Q: The target is a thioesterase domain-containing protein from Bacteroidota.

Target sequence: MKTDLHAEALRQLFLHAPISKSYSGIDLHYQDAVARVTWPIDSAFLHGGNALHGSAIMRLLDDAAYFTAALYSPEFFIVTVRLDVRFHLPATSGLLHAIGEWKGNDRLGFNAGAALYDEQNRKVASAKGVFSMTQQRWEQFAQYQCALRR

Starting binder: DDDDEEDDRLFAELKAEIAEIYPGATPQQINNFANYVFFLIKNEGMSIDEAFDRFKEVFSDEDFIRLFARPV

Predicted complex (target, then binder):
Amino acid sequence: MKTDLHAEALRQLFLHAPISKSYSGIDLHYQDAVARVTWPIDSAFLHGGNALHGSAIMRLLDDAAYFTAALYSPEFFIVTVRLDVRFHLPATSGLLHAIGEWKGNDRLGFNAGAALYDEQNRKVASAKGVFSMTQQRWEQFAQYQCALRR
Amino acid sequence: DDDDEEDDRLFAELKAEIAEIYPGATPQQINNFANYVFFLIKNEGMSIDEAFDRFKEVFSDEDFIRLFARPV
Repeated sequence: MKTDLHAEALRQLFLHAPISKSYSGIDLHYQDAVARVTWPIDSAFLHGGNALHGSAIMRLLDDAAYFTAALYSPEFFIVTVRLDVRFHLPATSGLLHAIGEWKGNDRLGFNAGAALYDEQNRKVASAKGVFSMTQQRWEQFAQYQCALRR
Repeated sequence: DDDDEEDDRLFAELKAEIAEIYPGATPQQINNFANYVFFLIKNEGMSIDEAFDRFKEVFSDEDFIRLFARPV
């Protein structure tokens, strides 16, 4: 099915992105037409106050929202235009789970959000994002194209 | 400006056509389909007819149709 192939190719693009190599154990799965990103907190990402750095939180939220929106662009590569992040609780250790939410699109962009939860299912942070199609096609990217061969 | 007004009118026209094709679709689902067709016209230089032909080709897969028909 084309949708299943697109989702798996997007997953491979995520997993093989250079930034993902720094996030040991990061993973992404599609379920219920949203992206779900998991990552065990690495102590190397704690800031001087011994909580997870906001940039790591923002990365997880951006990717959960981005890869959710990407399902709705079957041909064209998308980019993040805006990400509005709210931090609710600190996180220090354990497995984090970011869950995307599709919010629809309009002429100005793809709207998708995400929420990040800790192992106790407390909401650590949330985001609202806007994403836009570009003239680049997904199939131009090697890791996406390789996944399509099946 | 004048380009934005023309774009808004085109987008509204595309939404109306999409709504006739998929009469059960939610406004957000209609917007998603219209956004794809709009992009083909404005960024890939297709005529309206060419853009809808491409749209029908891409969204001939029942799984993509079911994705866009999901409640938001």

A: All structures and binding effects here are computed predictions, not experimental findings.

Q: True or false: with F11W, the binder is predicted to bind less well than the starting design.

A: False; it is predicted to bind better. In the binder's first helix, Phe11 rests against the target's Arg107. The broader tryptophan also reaches the neighboring Asp106, and covering more of this loop plausibly outweighs a hydrogen bond lost at binder Asn32. This variant becomes the working design.

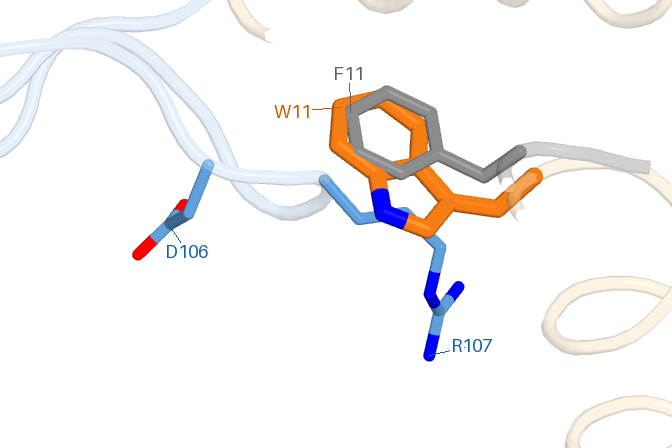
F11W beside target Asp106 and Arg107, with the old side chain gray, the new one orange and target residues blue. Dashes in these pictures mark polar contacts in a single prediction; only those that persist from model to model count as bonds in the text.

Q: How do N32Y and F39Y together change predicted binding?

A: They erode it severely. In the binder's second helix, Asn32 hydrogen-bonds to target Asn105, while Phe39 lies among target Phe76, Met133, Thr134 and Gln135. With both tyrosines, no reliable bound arrangement emerges. Either could be too bulky, but their effects cannot be separated, and neither is kept.

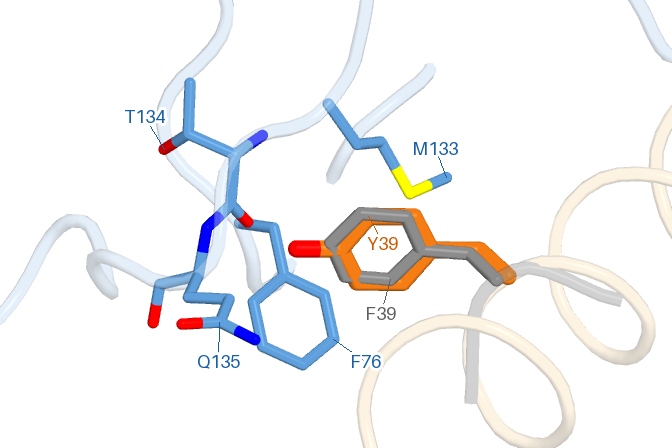
F39Y with target Phe76, Met133, Thr134 and Gln135.

Q: What would you expect from N35F with D63E?

A: Expect weaker binding. Binder Asn35, in the second helix, touches target Asn105 and hydrogen-bonds to the backbone of Asp106. Phenylalanine reaches further, to target Arg107, Gly109, Phe110 and Met133, but cannot make that bond. In the binder's fourth helix, Asp63 only grazes the target's N-terminus, whereas Glu63 brings its negative charge near target Asp4. The lost bond or the repulsion could be responsible, and both substitutions are dropped.

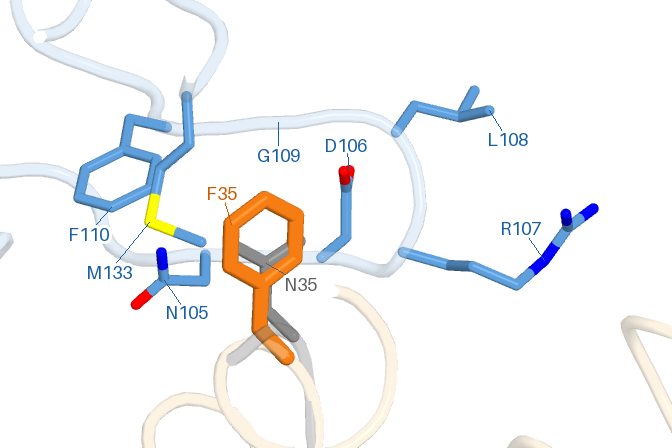
N35F with the target's Asn105 to Phe110 stretch and Met133.

Q: Would F39W likely compromise the binder's hold on the target?

A: Yes, the predicted hold is badly compromised. Binder Phe39 fits against target Phe76 and Met133 through Gln135, but with tryptophan the binder has no convincing placement. The site probably lacks room for a double ring, so phenylalanine stays.

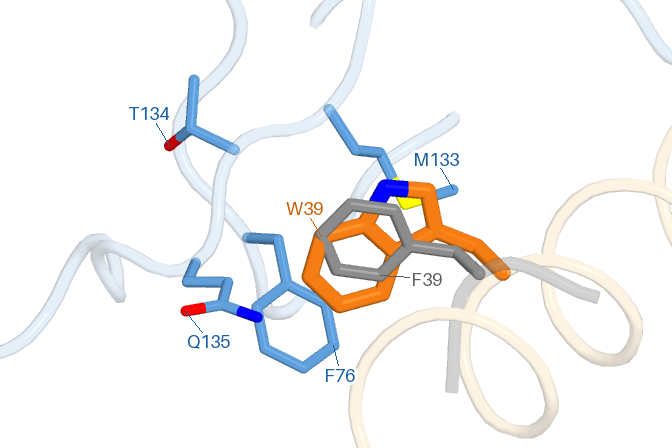
F39W with target Phe76, Met133, Thr134 and Gln135.

Q: What is your verdict on Y36V: a help, a hindrance, or neither?

A: A major hindrance to predicted binding. From the binder's second helix, Tyr36 hydrogen-bonds to target Glu75 and leans on Phe76. Valine has neither the hydroxyl nor the reach, which may be why the modelled complex becomes uncertain. The working design keeps tyrosine.

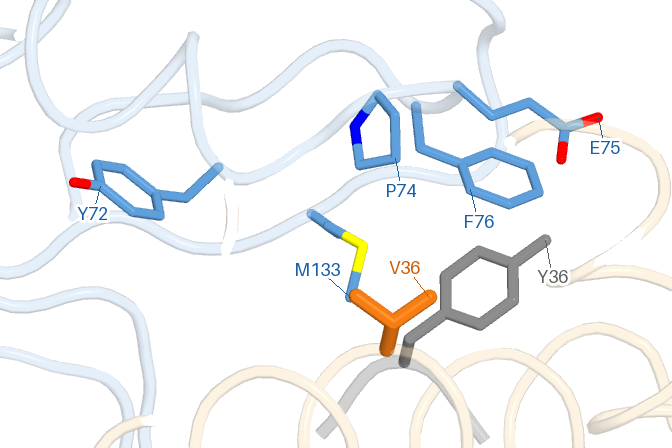
Y36V with target Tyr72, Pro74, Glu75, Phe76 and Met133.

Q: True or false: with F39H and F64W, predicted binding falls below that of the working design.

A: False; it is predicted to improve. Binder His39 keeps phenylalanine's contacts with target Phe76, Met133 and Thr134, gives up Gln135, and adds a hydrogen bond to the Thr134 backbone, something a compact polar ring can offer. In the binder's fourth helix, Trp64 still covers target Thr3, His6 and Pro74, though it loses Lys2 and a backbone bond to Thr3. Nearby, binder Asp63 settles against Thr3, and binder Asn32 gains a bond to the target's Asn105 backbone. The credit cannot be divided, and both substitutions join the working design.

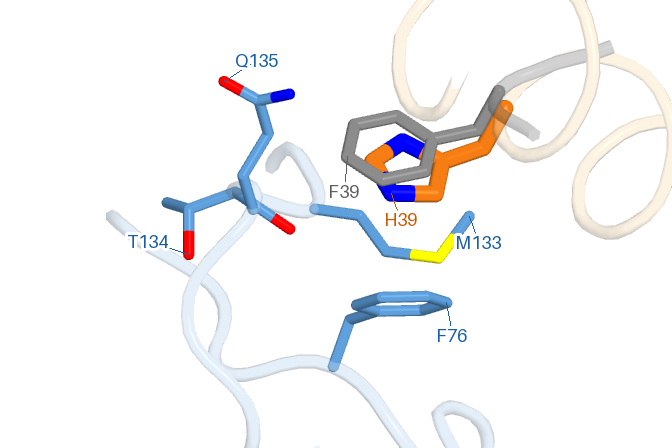
F39H with target Phe76, Met133, Thr134 and Gln135.

Q: Briefly, what does E44D do to modelled binding?

A: It erodes it sharply. Binder Glu44, at the end of the second helix, touches target Phe76 and forms a salt bridge with Arg137. The shorter aspartate retains both interactions, so the contacts don't explain the loss. It is not adopted.

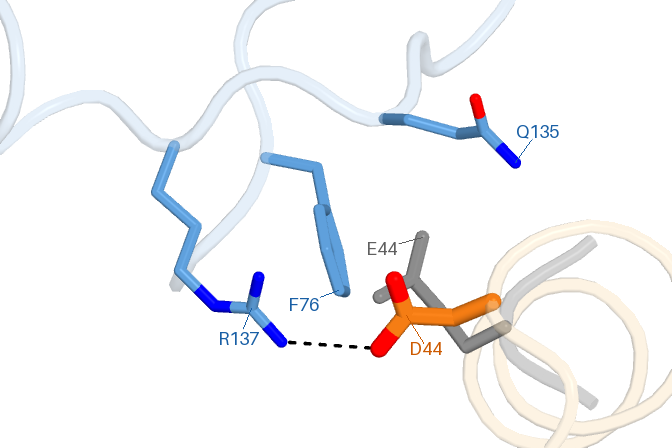
E44D with target Phe76, Gln135 and Arg137.

Q: What would you expect if H39I were applied?

A: Expect much weaker binding. Binder His39 offers a flat ring to target Phe76 and Met133 and a hydrogen bond to Thr134; with isoleucine, no dependable complex is predicted. Phenylalanine manages without that bond, so isoleucine's branched shape is the likelier problem. Histidine stays.

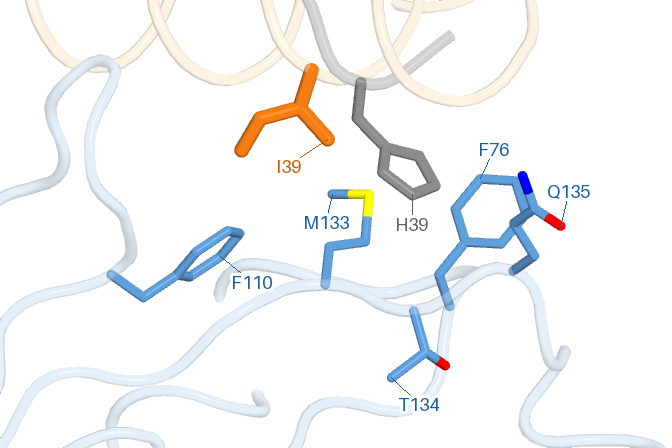
H39I with target Phe76, Phe110, Met133, Thr134 and Gln135.

Q: Is E44M likely to loosen the binder's hold?

A: Unlikely; the hold is predicted to tighten. Binder Met44 gives up glutamate's salt bridge with target Arg137, keeps the contact with Phe76 and adds one with Gln135. Taken with the aspartate result, this suggests that reach and nonpolar surface matter more here than charge. E44M enters the working design.

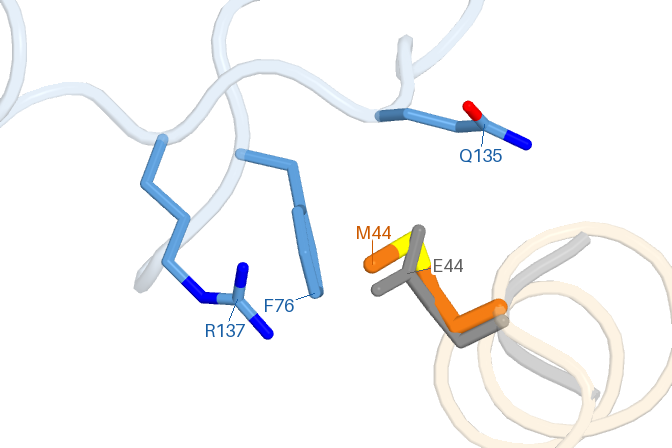
E44M with target Phe76, Gln135 and Arg137.

Q: Is L40M a help, a hindrance, or neither?

A: A large hindrance, by prediction. Leucine and methionine both meet target Phe76 from this spot in the binder's second helix. With methionine, however, binder His39 loses touch with target Phe76 and Thr134, and binder Arg54 comes near the like-charged target Arg137. Leucine may hold its neighbors in place better than a more flexible chain does, and it is retained.

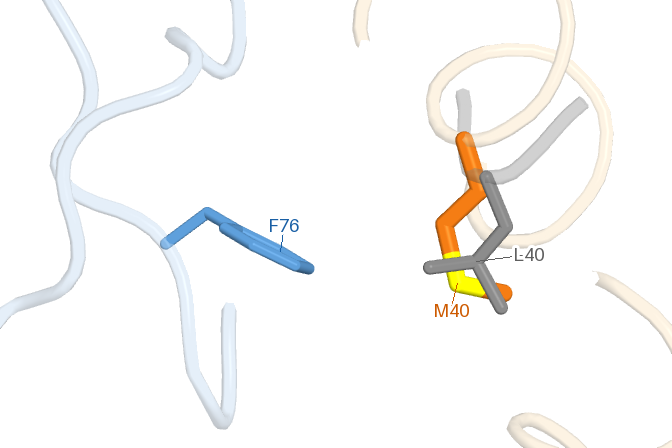
L40M with target Phe76.

Q: True or false: with N32Q and V58A, the binder is predicted to bind less well than the working design.

A: True, predicted binding is weaker. Binder Gln32 still touches target Trp102 and Asn105 but lacks asparagine's hydrogen bond to the Asn105 backbone. In the binder's third helix, Val58 sits against target Pro74, while the smaller alanine makes no lasting contact. Binder Tyr36 and Phe68 lose Pro74 too. New bonds from binder Asn31 and Asn35 to target Asn105 apparently fail to compensate. Either substitution could be at fault, and neither carries forward.

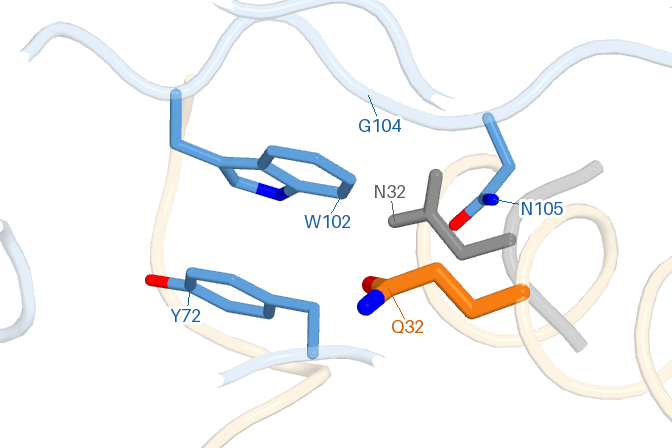
N32Q with target Tyr72, Trp102, Gly104 and Asn105.

Q: How, in short, does W64L change predicted binding?

A: It erodes it greatly. In the working design, binder Trp64 spans target Thr3, His6 and Pro74 and hydrogen-bonds to the Met1 backbone. Leucine manages only a contact with Pro74 and a bond from its own backbone to Thr3, and binder Asn32, Tyr36 and Asp63 each lose a contact as well. A broad aromatic ring seems needed to bridge this patch, so tryptophan remains.

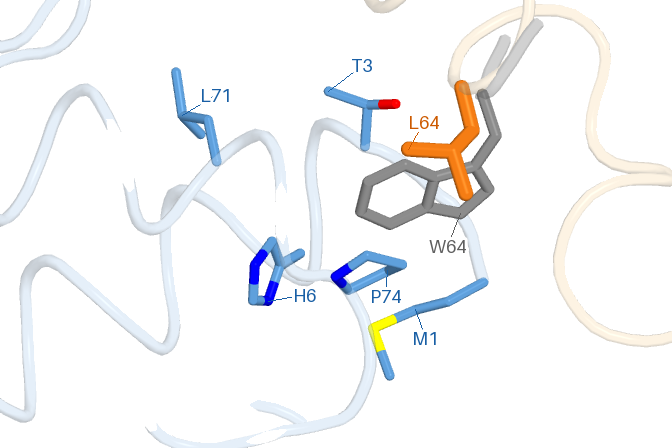
W64L with target Met1, Thr3, His6, Leu71 and Pro74.

Q: What should we expect from F38Y?

A: Expect roughly unchanged binding. Either ring, projecting from the binder's second helix, lies against target Arg107, and the added hydroxyl finds no evident partner. Binder Asp7 trades its salt bridge with that arginine for a backbone hydrogen bond. With no clear gain, the working design keeps phenylalanine.

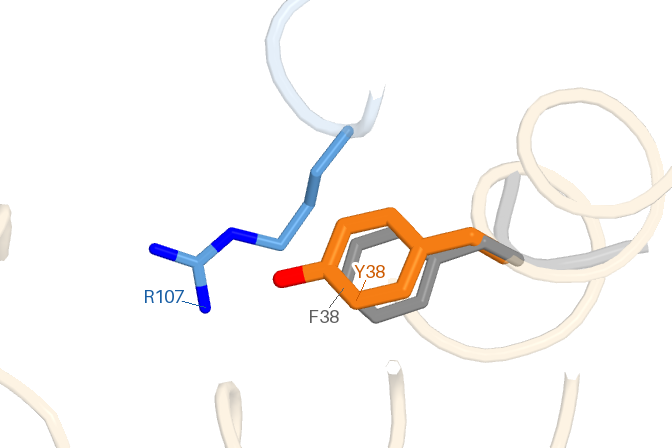
F38Y with target Arg107.

Q: Would Q28N likely weaken the hold on the target?

A: Yes, the predicted hold weakens. Binder Gln28, early in the second helix, hydrogen-bonds to the backbone of target Asn105. Asparagine has the same amide on a shorter stem and seems unable to reach, forming no stable contact. Binder Asn32 gains a bond to Asn105, but both it and binder Val72 lose target Trp102. Glutamine stays.

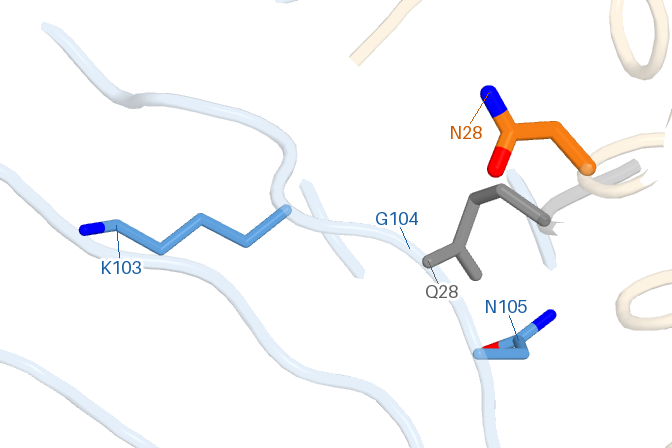
Q28N with target Lys103, Gly104 and Asn105.

Q: Your verdict on N32A with Y36T: help, hindrance, or neither?

A: A hindrance to modelled binding. Binder Ala32 only brushes target Asn105, giving up asparagine's hydrogen bond there and its contact with Trp102. Binder Thr36 just grazes target Met133, whereas tyrosine engages Pro74, Glu75 and Phe76. Binder Asn31 picks up a bond to the Asn105 backbone, seemingly too little to offset this. The loss at position 36 echoes Y36V, though its share is not isolated. Both are set aside.

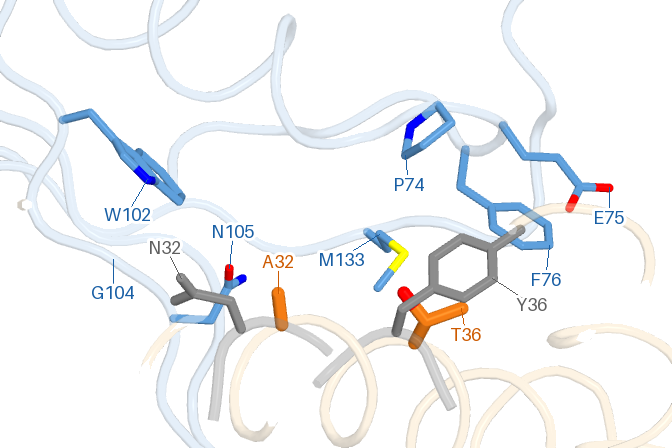
Y36T and N32A with target Pro74, Glu75, Phe76, Trp102, Gly104, Asn105 and Met133.

Q: True or false: with N43S, predicted binding no longer matches the working design's.

A: False; it is predicted to bind about as well. Binder Asn43, late in the second helix, hydrogen-bonds to target Gln135 through its own backbone. Serine does the same, which probably explains why the side chain matters little. The working design is unchanged.

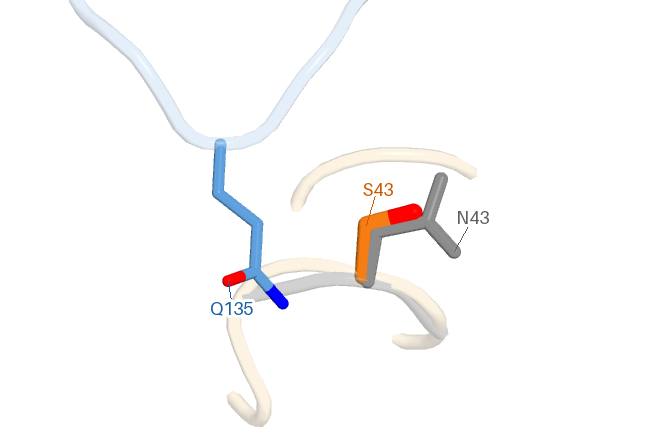
N43S with target Gln135.

Q: What does F38V do to predicted binding?

A: It erodes it. Binder Phe38 lies against target Arg107, whereas the short valine has no steady partner on the target, and small contact gains elsewhere do not appear to make up for it. Since tyrosine is tolerated, the arginine likely favors an aromatic face. Valine is not kept.

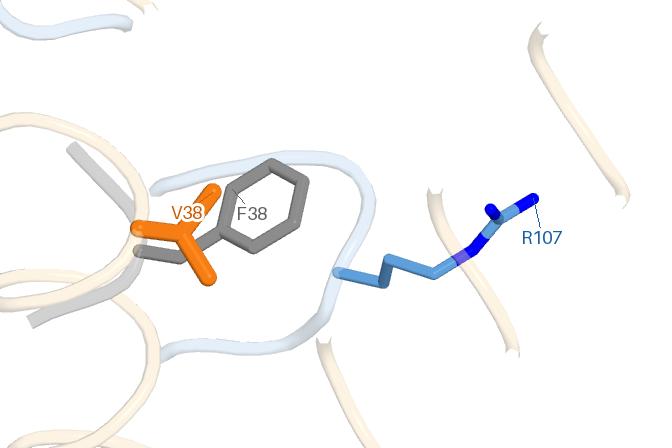
F38V with target Arg107.

Q: Which design comes out best overall?

A: The working design carrying F11W, F39H, E44M and F64W. It is predicted to bind far better than the starting design, with a confidently modelled interface.

Final binder: DDDDEEDDRLWAELKAEIAEIYPGATPQQINNFANYVFHLIKNMGMSIDEAFDRFKEVFSDEDWIRLFARPV

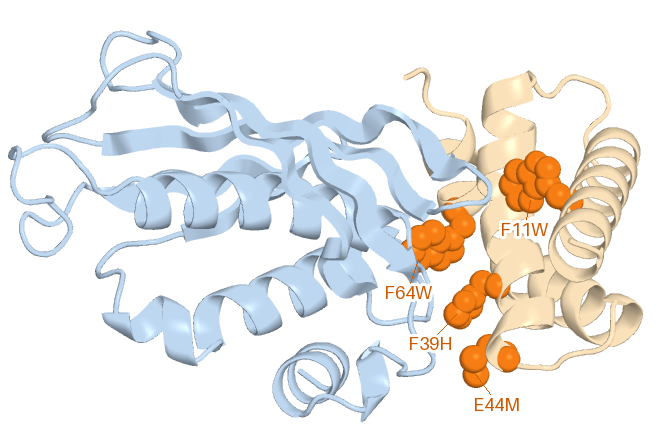
The final complex, with the target pale blue, the binder pale orange and side chains that differ from the start as orange spheres.

Q: What does this target want from a binder?

A: The predictions favor a close fit around target Phe76, supplied by the binder's second helix: tyrosine at 36, which also bonds to Glu75, a compact ring such as histidine at 39, leucine at 40 and a long nonpolar methionine at 44.

On one flank, they favor tryptophan at binder position 11 and an aromatic ring at 38 against target Arg107, which binder Asp7 and Asp8 meet with salt bridges. Binder Gln28, Asn32 and Asn35 offer amides to the backbone of target Asn105 and Asp106, although only Gln28 is varied alone. On the other flank, they favor a large aromatic at binder position 64 across target Thr3, His6 and Pro74. Binder position 43 accepts asparagine or serine.

They disfavor tryptophan or isoleucine at binder position 39, methionine at 40, aspartate at 44, and shorter side chains at 28, 36, 38 and 64.